The target is corrinoid adenosyltransferase from Bacillota.

Target sequence: MKITTKTGDQGSTDVRNQRLEKDHPLIGTLGLIDEVMASFIYAQANYPEKLDEFKDRVQELVLMSAIVAGYKTIDAFKQELITNLETTIDAVQHLDLDWYYPFNDVYRATLNVLRTQVRKMERSIIATFKETTDYPIIRIYVNRLSDYIFALMNKV

Starting minibinder: RRRRRRRRRRRDDEDDAAVLLFIIIMYLAVRRVIRESGGSSPEYALLFDLERRARGYDVDALDFLDQEGLDEDTILAAIRERLRRRR

Predicted structure:
């Protein structure tokens, strides 16, 4: 019995990592949804009065995961999920917003980490839809989700 | 005047239902990939992690899946029934 396996050395490790991404894009996407949900929960737990609505975002992500994984039909994903995000986005659309990194502001820094993770998840969902069924309403939702978080960073 | 946070902190049943449902969905998806393609060490590690997380919410969470594992819609209904009974 060997303590280490040698099957993953150098070239085998590289091929295995590439094979996992090509063969199982759904698993990668579900892992990123898990990570994004954890970050929504982390933000809500630290700022429960400001971010109680993130409980709703978590439930929306669970619904999305069930559809992407094939356990729910797309008709469960209603347009209202997008409209709710757009209400928050529209509240700051009139502002002349300059982007900057929120040093010394743990609240906005927390939201910015989440925003970047949502964008990573979005790319993974787009790639998964190339290999499976494409759901335009989900692509729109995840695209709005990063804008929604950016809008929250610009609210007082 | 210390307060017992474990007894006074109650998770919202709807929040628990959402998280458990996600864990079970992901568990089933990973099992399906392993069954169809053969498992690798990272995939088995992920499966064990998901099992541990599910049992953290409900020690029997995966036991009823073995008994009712014919239909994913049946599994979702069983989750909702268990959470309904926790009231």

Every structure and outcome described here is a model's prediction, and none has been measured experimentally.

## Design 1: A18L/P42D

The binder's Ala18, on its second helix, only grazes target Gln59 and Val62, while its Pro42 has no lasting contact. Predicted affinity for A18L/P42D: improved, making this the incumbent.

Leu18 nestles against target Val58, Gln59 and Val62, and Asp42 brushes target Arg19 and Leu20. Binder Asp15 stops leaning on target Lys55, and binder Ile25 on target Tyr71. The larger leucine probably covers a greasy patch that alanine hardly reaches, though the two mutations are not tested separately.

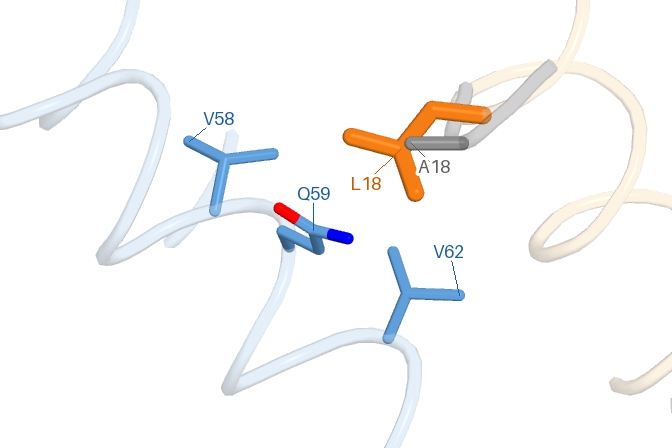
A18L beside target Val58, Gln59 and Val62, with the old side chain in gray, the new one in orange and target residues in blue. Here and below, any dashes link polar atoms that lie close in one sampled model; only those that persist from model to model count as bonds in the text.

## Design 2: A78R

Ala78, on the binder's fifth helix, makes no consistent contact with the target. Modeling suggests that with A78R the binder roughly retains its affinity. Arginine finds no partner either, which likely explains the indifference. The incumbent stays.

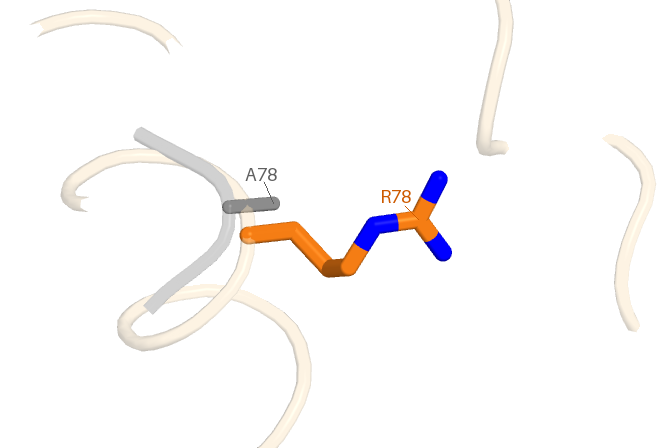
A78R, with no target residue near enough to draw.

## Design 3: L21F/F22T

Binder Leu21 rests on target Val62. Its neighbor Phe22 sits among target Ile33, Asp34, Met37, Val62 and Ser65. Following L21F/F22T, the binder is expected to bind far less tightly than the incumbent, and both mutations are dropped.

The model cannot place this binder reliably, so there are no new contacts to read. Threonine may leave the ring's space empty, or phenylalanine may crowd position 21.

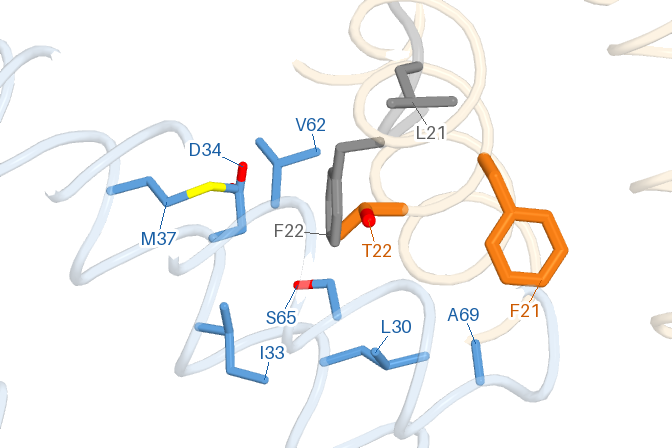
L21F/F22T with nearby target residues including Ile33, Asp34, Met37, Val62 and Ser65.

## Design 4: L18I/R53Q

Binder Leu18 covers target Val58, Gln59 and Val62, and Arg53, on the binder's third helix, forms a salt bridge with target Asp34. Predicted affinity for L18I/R53Q: essentially unaltered, so the incumbent stands.

Ile18 keeps target Gln59 and Val62 but misses Val58, and Gln53 lets go of the target. Either branched hydrophobic residue seems adequate at 18, and the salt bridge appears dispensable.

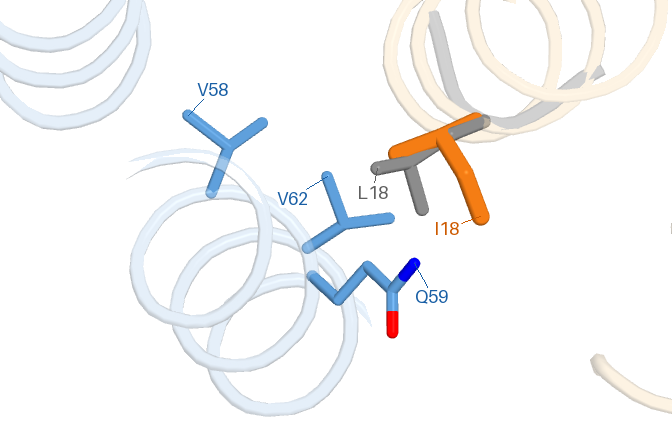
L18I beside target Val58, Gln59 and Val62.

## Design 5: M26Q/V30T/E43T

Binder Met26 and Val30 lie against target Leu30 and Ile27, respectively, while binder Glu43 skims target His24. Modeling suggests that with M26Q/V30T/E43T the binder loses affinity, and the incumbent is kept.

Gln26 and Thr30 hold the same partners, and Thr43 grazes target Asp23. The cost may come from setting polar groups against hydrocarbon side chains, which cannot replace hydrogen bonds to water. This design alone cannot say which mutation matters.

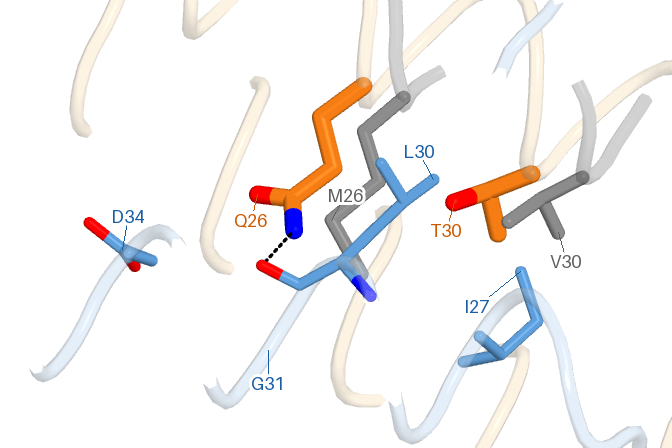
M26Q and V30T near target Ile27, Leu30, Gly31 and Asp34.

## Design 6: R8L/V19I/S37E

Binder Arg8 and Val19 have no regular target partners, and binder Ser37 just reaches target His24. Following R8L/V19I/S37E, the binder is predicted to bind more tightly, and it becomes the incumbent.

Leu8 remains out of contact, Ile19 lightly touches target Met37 and Ile41, and Glu37 hydrogen-bonds to target His24. Glutamate's longer reach and the extra hydrophobic contact could both help, but the gain belongs to the trio.

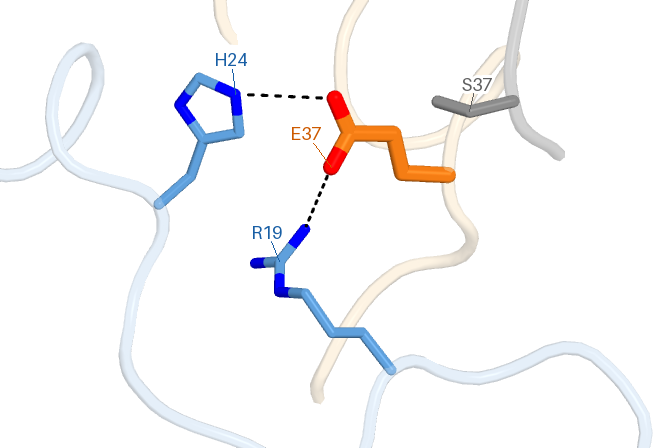
S37E near target Arg19 and His24.

## Design 7: F22H/E72A

Binder Phe22 contacts target Ile33, Asp34, Met37, Val62 and Ser65. Glu72, on the binder's fifth helix, leans on target Ala66 and Lys72, forms a salt bridge with that lysine, and shares a backbone hydrogen bond with target Tyr71. Computed affinity for F22H/E72A: about unchanged, so neither is adopted.

His22 stays against target Asp34, Met37 and Val62 and hydrogen-bonds to Asp34 and Ser65. Ala72 loses the salt bridge and target Ala66 but keeps the backbone bond. Smaller contacts shift elsewhere. Histidine plausibly suits this partly polar site as a flat ring with satisfied polar atoms, although opposing effects of the two mutations could be canceling.

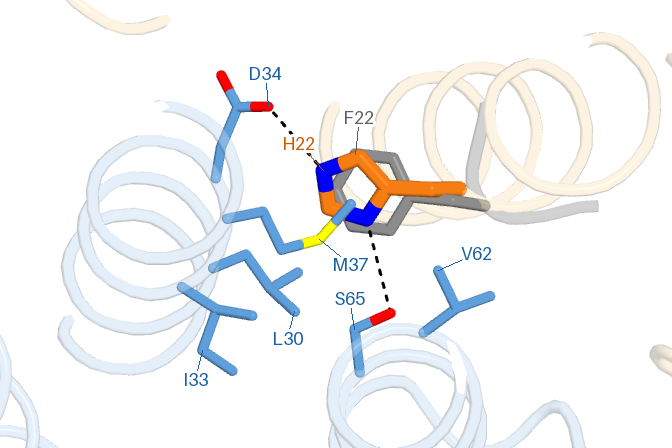
F22H among target residues including Asp34, Met37, Val62 and Ser65.

## Design 8: L28E/L70F/D71N

All three binder positions lie near target Tyr71: Leu28 presses against it, and the loop residues Leu70 and Asp71 graze it. Modeling suggests that with L28E/L70F/D71N the binder loses a great deal of affinity. The incumbent remains.

Glu28 and Asn71 disengage, and Phe70 makes only glancing contact. Binder Glu72 also loses target Ala66 and its backbone bond to target Tyr71. Replacing the tyrosine's hydrophobic neighbor with a charge is a plausible cause, but the loop mutations may contribute.

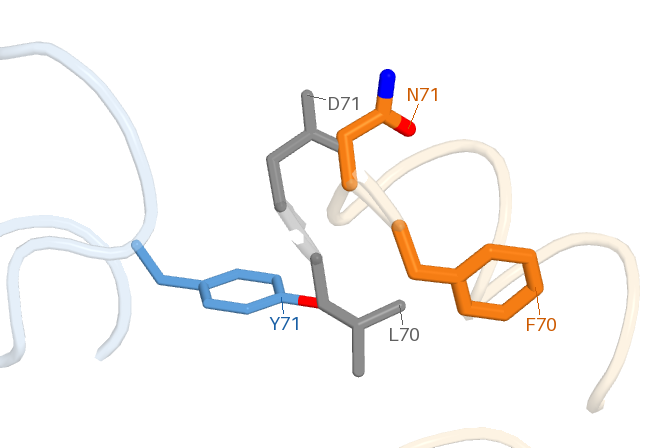
L70F/D71N beside target Tyr71.

## Design 9: M26N

Binder Met26 lies against target Leu30. Following M26N, the binder is expected to bind much less tightly, and the mutation is discarded.

Asn26 still contacts that leucine. Binder Arg32 loses its hydrogen bond to target Tyr71, although binder Ile25 regains contact with that ring. Short, polar asparagine is probably a poor cover for leucine, and it is also less comfortable in a helix than methionine.

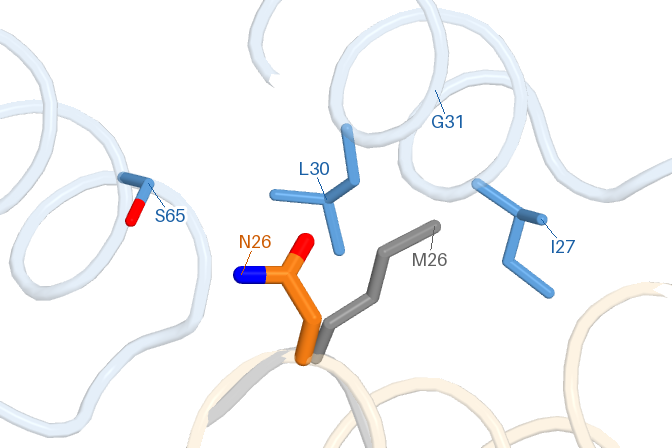
M26N near target Ile27, Leu30, Gly31 and Ser65.

## Design 10: E72F

Binder Glu72 touches target Ala66, pairs with target Lys72 and bonds to the backbone of target Tyr71. Predicted affinity for E72F: improved, giving a new incumbent.

Phe72 preserves the backbone bond and the contacts with target Ala66 and Lys72, and extends to target Leu63. Covering this hydrophobic surface, including the lysine's hydrocarbon stem, appears to be worth more than the salt bridge it replaces.

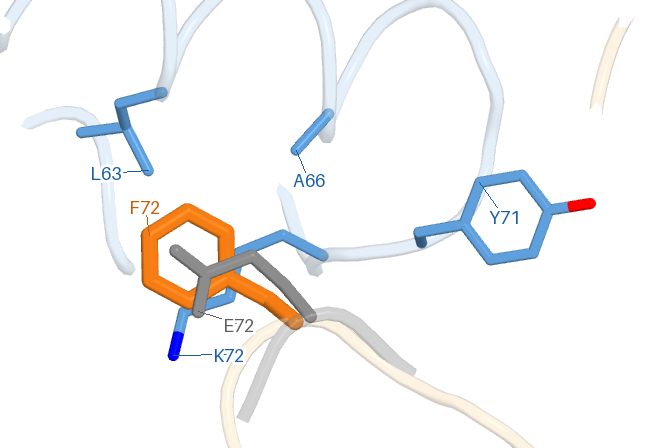
E72F with target Leu63, Ala66, Tyr71 and Lys72.

## Design 11: V30T/E43T

In the incumbent, binder Val30 and Glu43 both rest against target Ile27. Modeling suggests that with V30T/E43T the binder keeps about the same affinity, so nothing is carried forward.

Thr30 only brushes the isoleucine and Thr43 loses contact, while binder Phe22 picks up target Ile33. The Ile27 contacts seem forgiving. This points to M26Q as the liability in design 5, though the background has since changed.

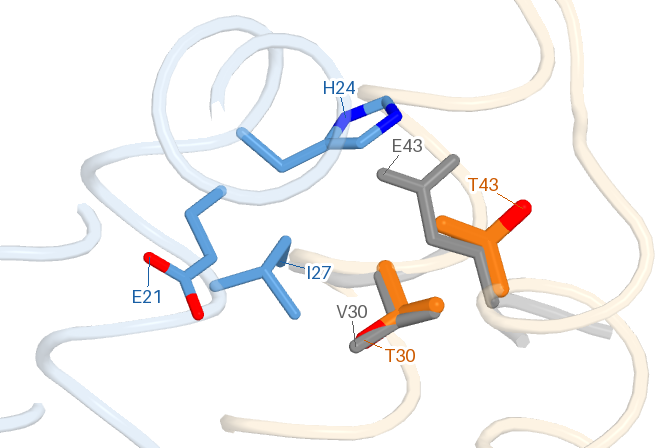
V30T/E43T near target Glu21, His24 and Ile27.

## Design 12: R4Q/F22Y

Binder Arg4 has no stable target contact, whereas binder Phe22 sits against target Asp34, Met37, Val62 and Ser65. Following R4Q/F22Y, the binder is predicted to bind far less tightly, and the incumbent holds.

Gln4 stays clear of the target. Tyr22 keeps the ring's contacts and adds hydrogen bonds to the target backbone at Leu30 and Asp34, so the contacts do not explain the loss. Tyrosine is the likelier suspect: its hydroxyl may be costly to bury or overfill a site that accepts the smaller histidine.

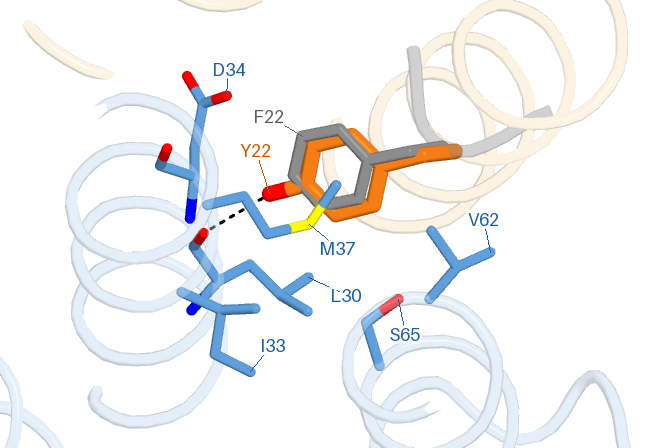
F22Y among target residues including Leu30, Asp34, Met37, Val62 and Ser65.

## Design 13: M26R/E37R

Binder Met26 covers target Leu30, and binder Glu37 hydrogen-bonds to target His24. Computed affinity for M26R/E37R: roughly unaltered, leaving the incumbent in place.

Arg26 maintains contact with target Leu30 and forms a salt bridge with target Asp34. Arg37 gives up the hydrogen bond and merely skims target Asp23 and His24. Arginine may succeed at 26 where asparagine does not because its long stem can stand in for methionine while its charge finds a partner.

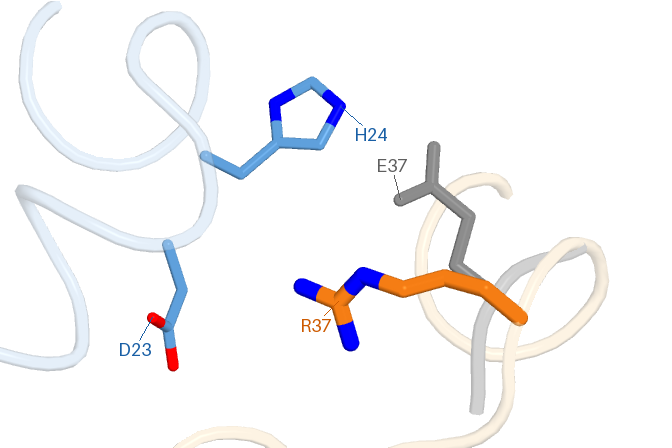
E37R near target Asp23 and His24, with the old binder superimposed on the new pose.

## Design 14: R32T/E37R/F72V

Binder Arg32 hydrogen-bonds to target Tyr71 and the backbone of target Ala69, and binder Glu37 to target His24. Binder Phe72 spans target Leu63, Ala66 and Lys72, with its backbone bonded to target Tyr71. Modeling suggests that with R32T/E37R/F72V the binder suffers a large loss of affinity. The incumbent is retained.

Thr32 loses its hydrogen bonds, and Arg37 switches to the backbone of target Asp23. Val72 touches target Tyr71 and Lys72 but forfeits Leu63, Ala66 and the backbone bond. Since E37R is tolerated in design 13, the shorter side chains at 32 and 72 are the likelier causes, loosening the hold around the target's Tyr71 loop.

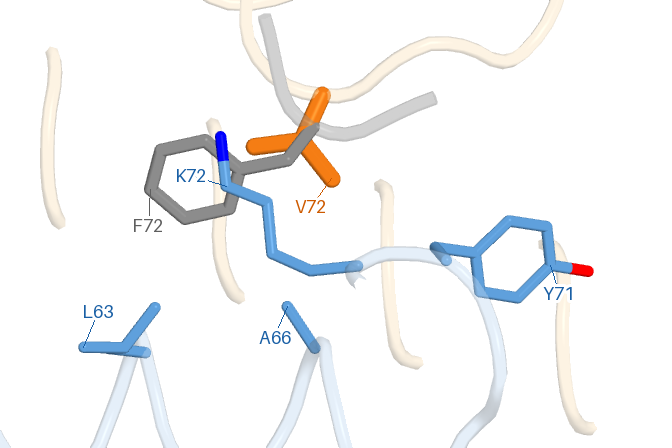
F72V with target Leu63, Ala66, Tyr71 and Lys72.

## Design 15: M26Q/V33I

Binder Met26 meets target Leu30, and binder Val33 sits against target His24 and Ile27. Following M26Q/V33I, the binder is expected to bind less tightly, and both mutations are set aside.

Gln26 keeps its contact and hydrogen-bonds to the backbone of target Leu30. Ile33 adds target Leu26, but binder Glu37 loses its bond to target His24. Glutamine at 26 again accompanies a decline, suggesting that a hydrogen bond does not make up for methionine's hydrophobic cover, although V33I may share the blame.

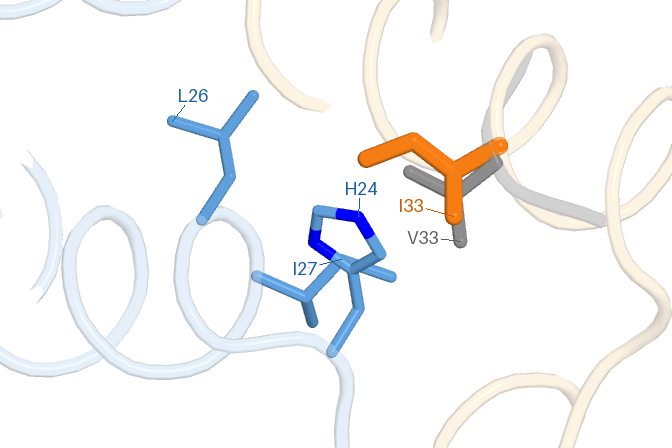
V33I beside target His24, Leu26 and Ile27.

## What the predictions favor

The best overall is design 10, which carries R8L/A18L/V19I/S37E/P42D/E72F. It has a confidently modeled interface and is predicted to bind far better than the starting binder.

Final sequence: RRRRRRRLRRRDDEDDALILLFIIIMYLAVRRVIREEGGSSDEYALLFDLERRARGYDVDALDFLDQEGLDFDTILAAIRERLRRRR

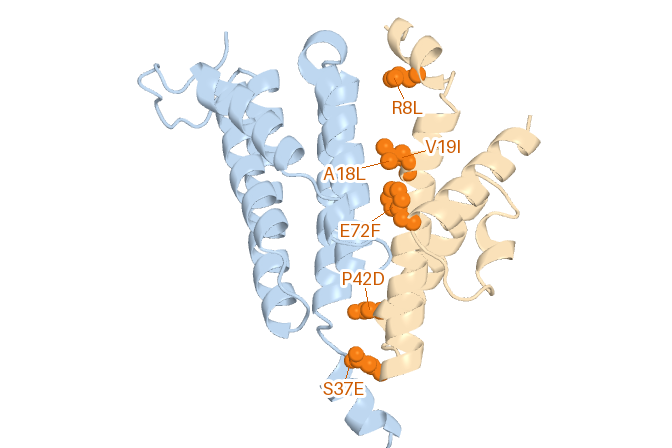
The final complex, with the target in pale blue, the binder in pale orange and side chains that differ from the start as orange spheres.

The predictions favor a largely hydrophobic face on the binder's second helix. Binder position 18 suits leucine or isoleucine against target Gln59 and Val62, with binder Leu21 alongside. Position 22 favors a compact ring between target Met37 and Val62: phenylalanine serves and histidine appears tolerated, while the designs containing threonine or tyrosine fare badly. Position 26 favors a long side chain over target Leu30, either methionine or perhaps arginine paired with target Asp34. Asparagine there should be avoided, and probably glutamine too.

Around the target's Tyr71 loop, the models favor keeping binder Leu28 against the ring, binder Arg32 for hydrogen bonds, and the backbone bond from binder position 72. Phenylalanine at 72, reaching target Leu63, gives the only predicted gain traced to a single mutation. Designs that put a negative charge at 28, or shorten 32 and 72 together, lose heavily, though each carries other mutations.

Binder positions 30, 37, 43, 53 and 78 look more permissive. For this target, the predictions generally reward well-fitted hydrophobic cover more consistently than extra hydrogen bonds or salt bridges.